# Fitting antibody loops to an NlpE-like protein

How does an antibody grip a surface where greasy side chains lie among charges and exposed backbone? Covering hydrophobic groups is favorable, but polar groups that lose their water need new partners. This site on an NlpE-like protein from Hymenobacteraceae poses both demands.

Target sequence: MKYRLLTILLPLFLFSCNESKEFKKTKEESNKYISVEIDTLLENPSRFDGKYIEVSGILLYEFENVGLYKTRADANRKDSKNALWTDFEERLLPEEELEKLKNKKVIVRGQVNSESKGHLMQFAGTLEKVDYLKY

Starting antibody Fv: VH: QVQLVQSGAEVKKPGASVKVSCKASGYTFTDYLINWVRQAPGQGLEWMGWINLRFGLTDYAQKVQGRVTMTADTSTSTAYMDLRSLRSDDTAVYYCARGGYGSAMAEMEVWGQGTTVTVSS VL: DIVMTQTPLSLSVTPGQPASISCKSSQSLVFGYHYTFLMWYLQKPGQPPQLLIYEVSKRVSGVPDRFSGSGSGTDFTLKISRVEAEDVGIYYCMQSFSNSFTFGQGTKVEIK

Predicted complex (target, then binder):
């Protein structure tokens, strides 16, 4: 990565098709996150219970349906058997950014709780203490 | 038109059991929870429990824990609430209720007509 | 269980006048940033309950705009700006924050 590209005073790089945004909490102690495919996680969430993971999926952020879904079709049907209830740490990102994230593919980091099936036990498990989101 | 139609009134003696049915139509039965709510004469609403049809899981109110079983038959789209060891203070109207459009759960937007259960000696 | 406490338990209202019902929960009903698991139901005489308001303030389709909900955290209010004869019945708040739901005691609204 060249320093000229890093000294972005130009709004042009902000207007590029690369519109990804990253949100994270600063912590005194960093957890080690392992990268896990959502398919693998959903096949047997108990294998990852208590683990800190990084996972990608389709975020749904609605009343009673805050979940990370395996596919966009699953999210559109609200097929929560193929999703994890997702509990964000307080003030991870601005509220207006959350409104933009419905049906968006995101990368999140959190701790797996396989014994919590989320709101009304409709989900395959829970991803809690979510302290990182990138889209 | 989403609809929940309940079984008819029941008269029981103390110590007996009652099983109330709730037949659903107009939607995909297994996509939503069925709640059971009762109301004793002149009293408020009391949530009794729900059955989650996606995983076959239940959660019951503490007051009826151990005496109630909630089940469903997906082939007939019918939910059941079985209350055992009946007491006179189980006399109530029993409702089944389903969540709203797009919601799995909690709004209880669609209600059955109610089933009166009378427990008297 | 989360305790839901309504006040008053009974209201007698002159037609066309406002009514206000308070509901307090024993703990916060907020999930995430602002999703608050609080609903209001109306039970008209001889009828099953009907949902009026979900998520504190969102009216179900067909509910008149004279009904409004407000509040946050543990303190909630249902207001009827002008009570009409069809508004008679018992009003309940309910929480769905926990998987074990609870209703308030109910508030009976009558016309004077």
């Amino acid at each position: 990565m060249k320093y000229r590209l890093l000294t972005i005073l130009l709004p042009l790089f902000l207007f590029s098709c690369n519109e990804s945004k990253e949100f994270k909490k600063t912590k005194e102690e960093s957890n080690k996150y392992i990268s896990v495919e959502i398919d693998t996680l959903l096949e047997n969430p108990s294998r990852f219970d208590g683990k800190y993971i990084e996972v990608s999926g389709i975020l749904l952020y609605e009343f009673e349906n805050v979940g990370l879904y395996k596919t966009r079709a699953d999210a559109n049907r609200k097929d929560s058997k193929n999703a994890l209830w997702t509990d964000f740490e307080e003030r991870l990102l601005p509220e207006e950014e959350l409104e933009k994230l419905k049906n968006k593919k995101v990368i999140v980091r959190g701790q797996v709780n396989s014994e919590s099936k989320g709101h009304l036990m409709q989900f395959a498990g829970t991803l809690e203490k979510v302290d990182y989101l990138k889209y | 038109q989403v609809q929940l139609v309940q079984s008819g009134a029941e008269v029981k003696k103390p110590g007996a059991s009652v099983k109330v049915s709730c037949k659903a139509s107009g939607y995909t039965f297994t996509d939503y929870l069925i709640n059971w709510v009762r109301q004793a004469p002149g009293q408020g609403l009391e949530w009794m429990g729900w059955i989650n049809l996606r995983f076959g899981l239940t959660d019951y109110a503490q007051k009826v824990q151990g005496r109630v079983t909630m089940t469903a038959d997906t082939s007939t789209s019918t939910a059941y609430m079985d209350l055992r060891s009946l007491r006179s203070d189980d006399t109530a109207v029993y409702y089944c209720a389903r969540g709203g459009y797009g919601s799995a759960m909690a709004e209880m937007e669609v209600w059955g007509q109610g089933t009166t259960v009378t427990v008297s000696s | 269980d989360i305790v839901m406490t309504q006040t008053p338990l009974s209201l007698s209202v002159t037609p066309g006048q406002p009514a206000s019902i308070s509901c307090k929960s024993s703990q916060s009903l907020v999930f995430g940033y602002h999703y608050t698991f609080l609903m209001w139901y109306l039970q008209k005489p001889g009828q099953p309950p009907q949902l009026l308001i979900y998520e504190v303030s969102k009216r179900v389709s067909g509910v008149p705009d004279r009904f409004s909900g407000s509040g946050s955290g543990t303190d909630f209010t249902l207001k009827i700006s002008r009570v009409e004869a069809e508004d008679v019945g018992i009003y309940y708040c309910m929480q769905s924050f926990s998987n074990s739901f609870t209703f308030g005691q109910g508030t009976k609204v009558e016309i004077k």

All structures and outcomes here are computed predictions, unconfirmed by experiment. Numbering is sequential along each chain. Binder residues are marked VH or VL, and unmarked residues belong to the target. Each step mutates the reference, the best design so far.

## Step 1: VH Ala106Arg

Problem: VH Ala106, in CDR-H3, hydrogen-bonds through its backbone to Glu64. How does arginine fare beside this acid?

Solution: Predicted binding is reduced, and alanine stays. The variant has no reliable pose, so crowding by the long side chain is only a guess.

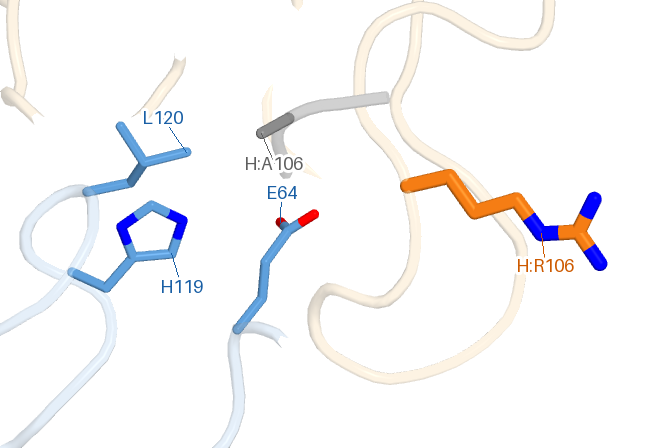
VH Ala106Arg laid onto the earlier pose, with the old side chain gray, the new one orange, and target Glu64, His119 and Leu120 blue. These views use one predicted model apiece and draw its polar contacts as dashes; only those that persist from model to model count as bonds in the text.

## Step 2: VH Ala104Tyr

Problem: VH Ala104, in CDR-H3, makes no consistent target contact. What does tyrosine change?

Solution: Predicted binding is essentially unchanged, so the reference stands. Tyrosine lies against Glu64, Asn65 and Lys78 and hydrogen-bonds to Lys78. However, VH Arg54 loses its bond to that lysine's backbone, so gains and losses may cancel.

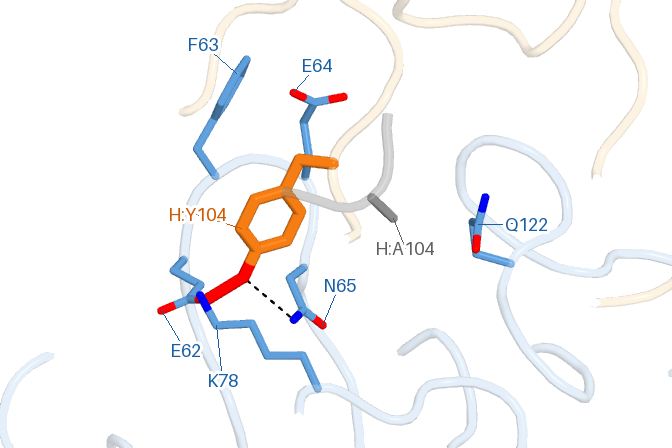
VH Ala104Tyr with target Glu64, Asn65 and Lys78.

## Step 3: VH Ser103Glu

Problem: VH Ser103, in CDR-H3, grazes Glu64. What follows from adding a negative charge?

Solution: The variant ties in silico and is set aside. Glutamate only brushes Lys78, probably too lightly to matter.

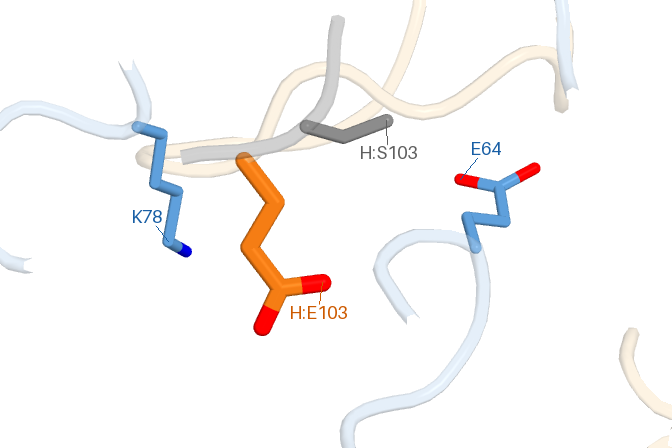
VH Ser103Glu with target Glu64 and Lys78.

## Step 4: VL Ser98Asp

Problem: VL Ser98, in CDR-L3, has no stable partner on the target. Does aspartate make a difference?

Solution: Predicted binding stays about level, and serine remains. Aspartate finds no partner either, which likely explains the indifference.

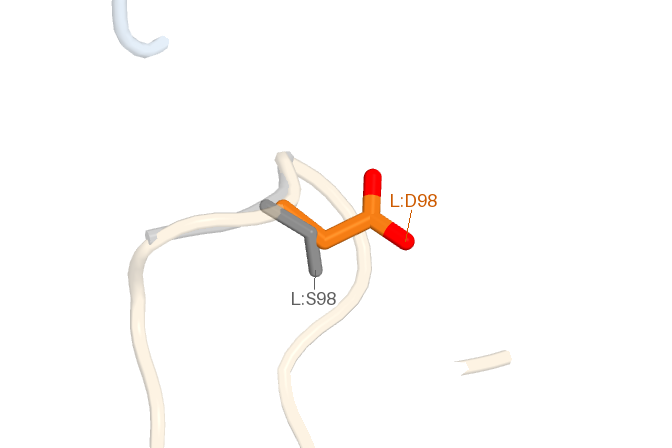
VL Ser98Asp, with no target residue near enough to draw.

## Step 5: VL Gly32Ser

Problem: VL Gly32, in CDR-L1, makes no lasting target contact. What does a small polar side chain do here?

Solution: Predicted binding is improved, and this variant becomes the reference. Serine hydrogen-bonds to Asp87 and the Phe88 backbone, while its own backbone bonds to Tyr61. These links appear to outweigh the contacts lost by VH Asn52 and VH Arg54.

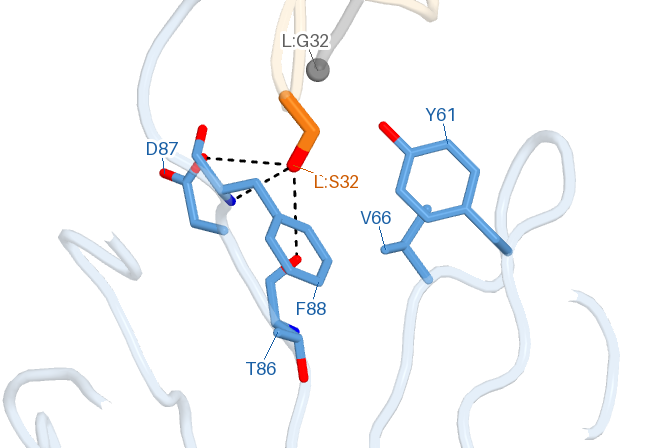
VL Gly32Ser with target Tyr61, Asp87 and Phe88.

## Step 6: VL Phe31Ile, VL Phe37Tyr and VL Phe101Arg

Problem: In CDR-L1, VL Phe31 rests on Val66, Trp85, Thr86 and Asp87, and VL Phe37 on Phe63 and Glu64. In CDR-L3, VL Phe101 meets Leu120. What happens when all three change?

Solution: The variant underperforms heavily in silico and is dropped. No dependable pose emerges. Disrupted hydrophobic packing is plausible, but no single mutation can be blamed.

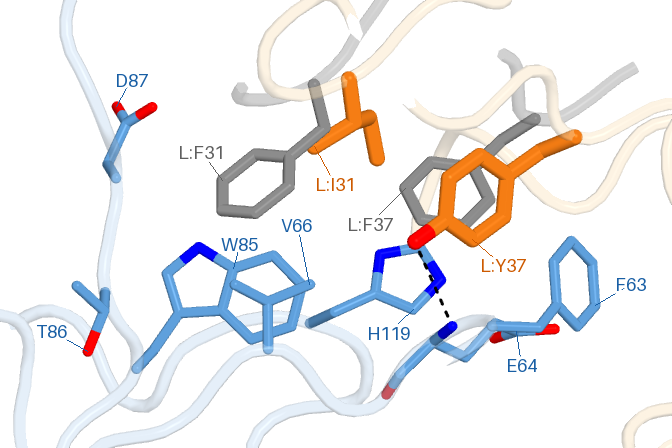
VL Phe37Tyr and VL Phe31Ile with target Phe63, Val66 and Trp85.

## Step 7: VH Ala104Arg, VL Tyr35Ile and VL Glu55Phe

Problem: VH Ala104 now skims Glu64. VL Tyr35, in CDR-L1, nestles against Tyr61, Glu62, Phe63 and Val66 and hydrogen-bonds to the Tyr61 backbone. VL Glu55, in CDR-L2, touches Phe63. How does this combination fare?

Solution: Predicted binding is sharply reduced, and the reference holds. The binder cannot be placed with confidence. Losing the tyrosine ring may contribute, though the three effects cannot be separated.

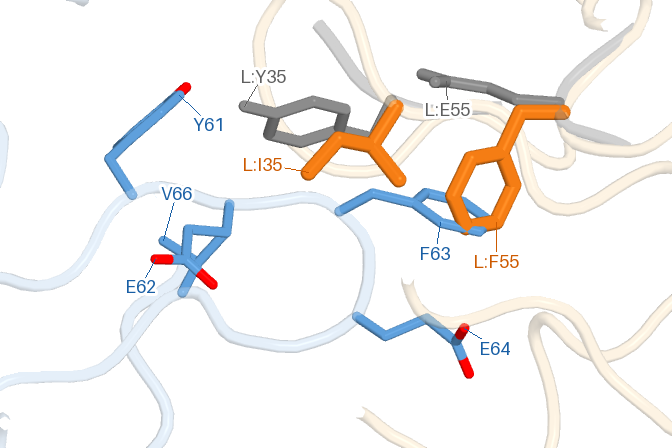
VL Tyr35Ile and VL Glu55Phe laid onto the earlier pose, with target Tyr61, Phe63 and Val66.

## Step 8: VH Ala104Tyr

Problem: With VL Ser32 present, VH Ala104 lightly touches Glu64. How does tyrosine behave in this setting?

Solution: It roughly matches the reference in silico and is not kept. Tyrosine bonds to Asn65 and leans on Lys78 and Gln122, but VH Arg54 and VH Ser103 lose contacts with Lys78, and VH Met105 leaves Leu120. This again looks like an even trade.

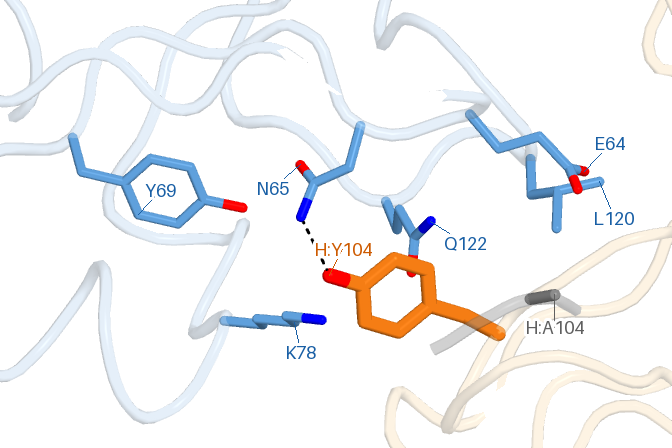
VH Ala104Tyr, with the old binder laid onto the new pose beside target Asn65, Lys78 and Gln122.

## Step 9: VL Asn99Leu

Problem: VL Asn99, in CDR-L3, touches Leu120 and hydrogen-bonds to the backbones of Gly118 and Leu120. Does a hydrophobic residue of similar size suit this spot?

Solution: The variant underperforms in silico, so asparagine stays. Leucine contacts Leu120 and Met121, but its side chain cannot hydrogen-bond. Satisfying the target's backbone here seems worth more than that packing and the bonds gained in CDR-H2.

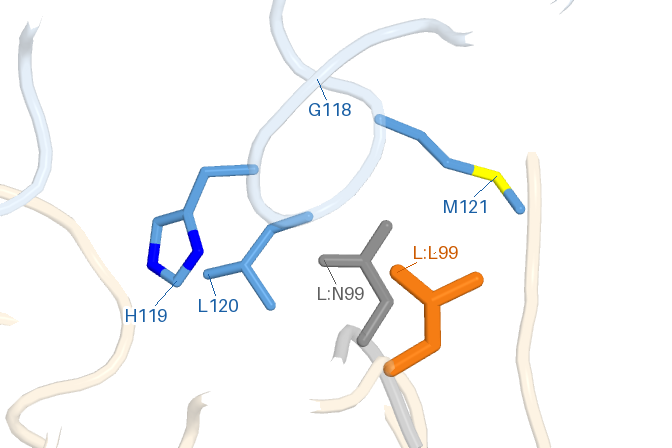
VL Asn99Leu with target Gly118, Leu120 and Met121.

## Step 10: VL Tyr35Phe

Problem: VL Tyr35 sits against Tyr61, Glu62, Phe63 and Val66, bonding to the Tyr61 backbone. What does removing its hydroxyl do?

Solution: The variant outperforms in silico and becomes the reference. Phenylalanine keeps the packing without the bond, while VL Ser32 gains a bond to Tyr61 and loses one to the Phe88 backbone. Burying the hydroxyl may cost more than its hydrogen bond repays.

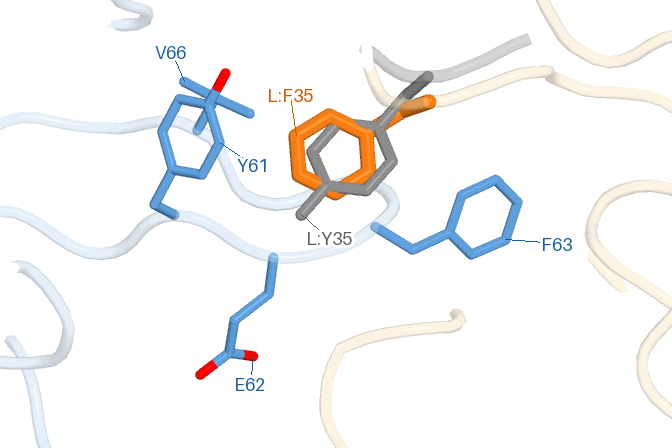
VL Tyr35Phe with target Tyr61, Glu62, Phe63 and Val66.

## Step 11: VH Ser103Glu

Problem: VH Ser103 now rests against Glu62. What is the effect of glutamate?

Solution: Predicted binding is about the same, and the mutation is left out. Glutamate sits near the like charge of Glu62 without a salt bridge. The contacts do not explain why this carries no clear penalty.

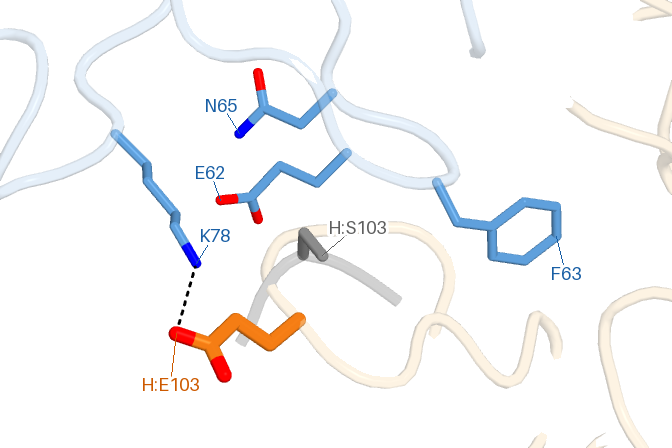
VH Ser103Glu with target Glu62 and Lys78.

## Step 12: VH Arg54Ser, VL Phe31Tyr and VL His34Arg

Problem: VH Arg54, in CDR-H2, bonds to Ser80 and the Lys78 backbone. VL Phe31 covers Val66, Trp85 and Asp87. VL His34, in CDR-L1, bonds to Tyr61 and lies against it and Leu98. What do these mutations do together?

Solution: Predicted binding is reduced, and none is retained. VH Ser54 barely reaches Asp79 and Lys81, and VL Tyr31 engages only Trp85, adding a hydrogen bond. VL Arg34 keeps histidine's partners and bonds to the Leu93 backbone. Despite new VH contacts elsewhere, some with Leu120 and Met121 disappear. The losses probably dominate, but no mutation is isolated.

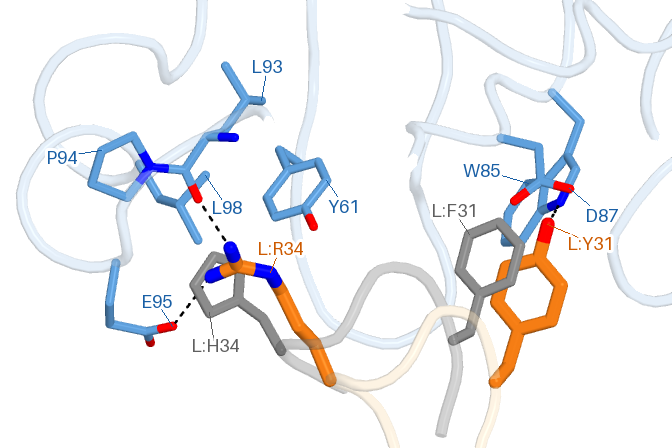
VL His34Arg and VL Phe31Tyr with target Tyr61, Trp85, Leu93 and Leu98.

## Step 13: VH Phe55Asn, VH Ser103Glu and VL Tyr33Gly

Problem: VH Phe55, in CDR-H2, contacts Lys81, Met121 and Gln122, and VH Ser103 touches Glu62. VL Tyr33, in CDR-L1, lies along Glu90, Arg91 and Leu93, bonding to the Leu93 backbone. What comes of removing two rings and adding an acid?

Solution: Predicted binding is greatly improved, and all three enter the reference. VH Asn55 bonds to the Met121 backbone, VH Glu103 forms a salt bridge with Lys78, and VL Gly33 just brushes Phe88 and Glu90. Nearby, VL Phe31 gains contact with Thr86 and VL Ser32 with Val66, although some other contacts are lost. Shedding bulk may let the loops settle better. Credit belongs to the combination, since VH Ser103Glu alone is neutral in both earlier settings.

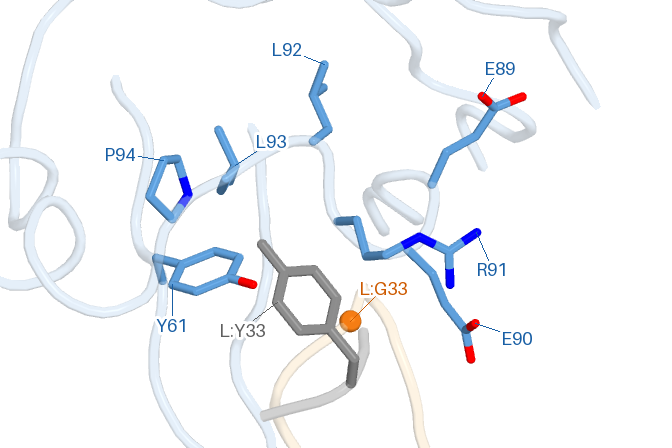
VL Tyr33Gly with target Glu90, Arg91 and Leu93.

## Step 14: VL Phe35Tyr

Problem: VL Phe35 still meets Tyr61, Glu62, Phe63 and Val66. With VL Gly33 nearby, what does restoring the hydroxyl do?

Solution: The variant underperforms by a wide margin in silico, so phenylalanine stays. The bond to the Tyr61 backbone returns, while VH Met105 loses packing with Glu64 and VL Ser32 with Asp87. The direction agrees with step 10, suggesting a poorly accommodated hydroxyl, but these small shifts do not explain the size of the drop.

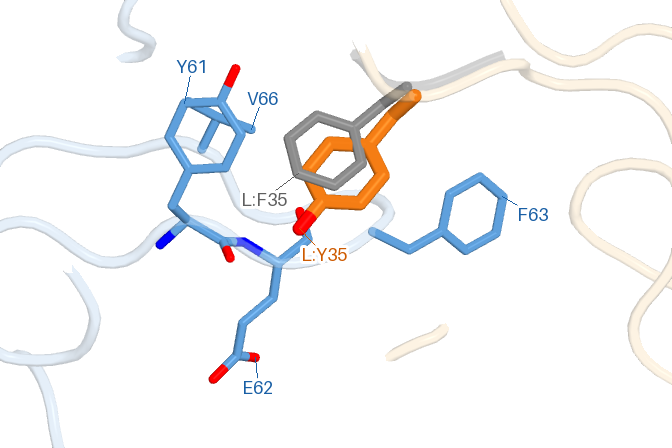
VL Phe35Tyr with target Tyr61, Glu62, Phe63 and Val66.

## The resulting design

The best design comes from step 13 and far outperforms the start in silico. It carries VH Phe55Asn, VH Ser103Glu, VL Gly32Ser, VL Tyr33Gly and VL Tyr35Phe, and its interface is predicted with confidence.

Final sequence: VH: QVQLVQSGAEVKKPGASVKVSCKASGYTFTDYLINWVRQAPGQGLEWMGWINLRNGLTDYAQKVQGRVTMTADTSTSTAYMDLRSLRSDDTAVYYCARGGYGEAMAEMEVWGQGTTVTVSS VL: DIVMTQTPLSLSVTPGQPASISCKSSQSLVFSGHFTFLMWYLQKPGQPPQLLIYEVSKRVSGVPDRFSGSGSGTDFTLKISRVEAEDVGIYYCMQSFSNSFTFGQGTKVEIK

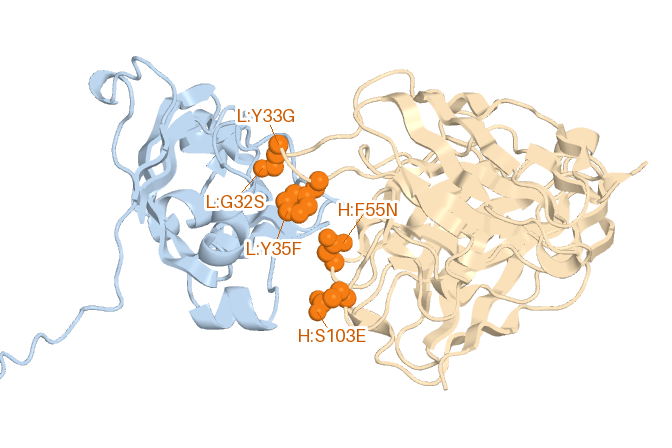
The whole final complex, with the target pale blue, the binder pale orange and side chains that differ from the start as orange spheres.

## What this target wants

The predictions favor phenylalanines at VL 31, 35 and 37 over the patch formed by Tyr61, Phe63, Val66 and Trp85. A second hydrophobic cluster, comprising VH Leu33, VH Trp50, VH Leu57 and VL Phe101, surrounds Leu120 and Met121.

Around these patches they favor compact polar side chains that bond to the target's backbone, notably VL Ser32 and VL Asn99. VH Asn55, VL Gly33 and an acid at VH 103 paired with Lys78 are favored as a set.

They argue against tyrosine at VL 35, leucine at VL 99, arginine at VH 106 and replacing the VL phenylalanines together. Extra contacts alone promise little: tyrosine at VH 104 gains some while other residues lose theirs, leaving predicted binding unchanged.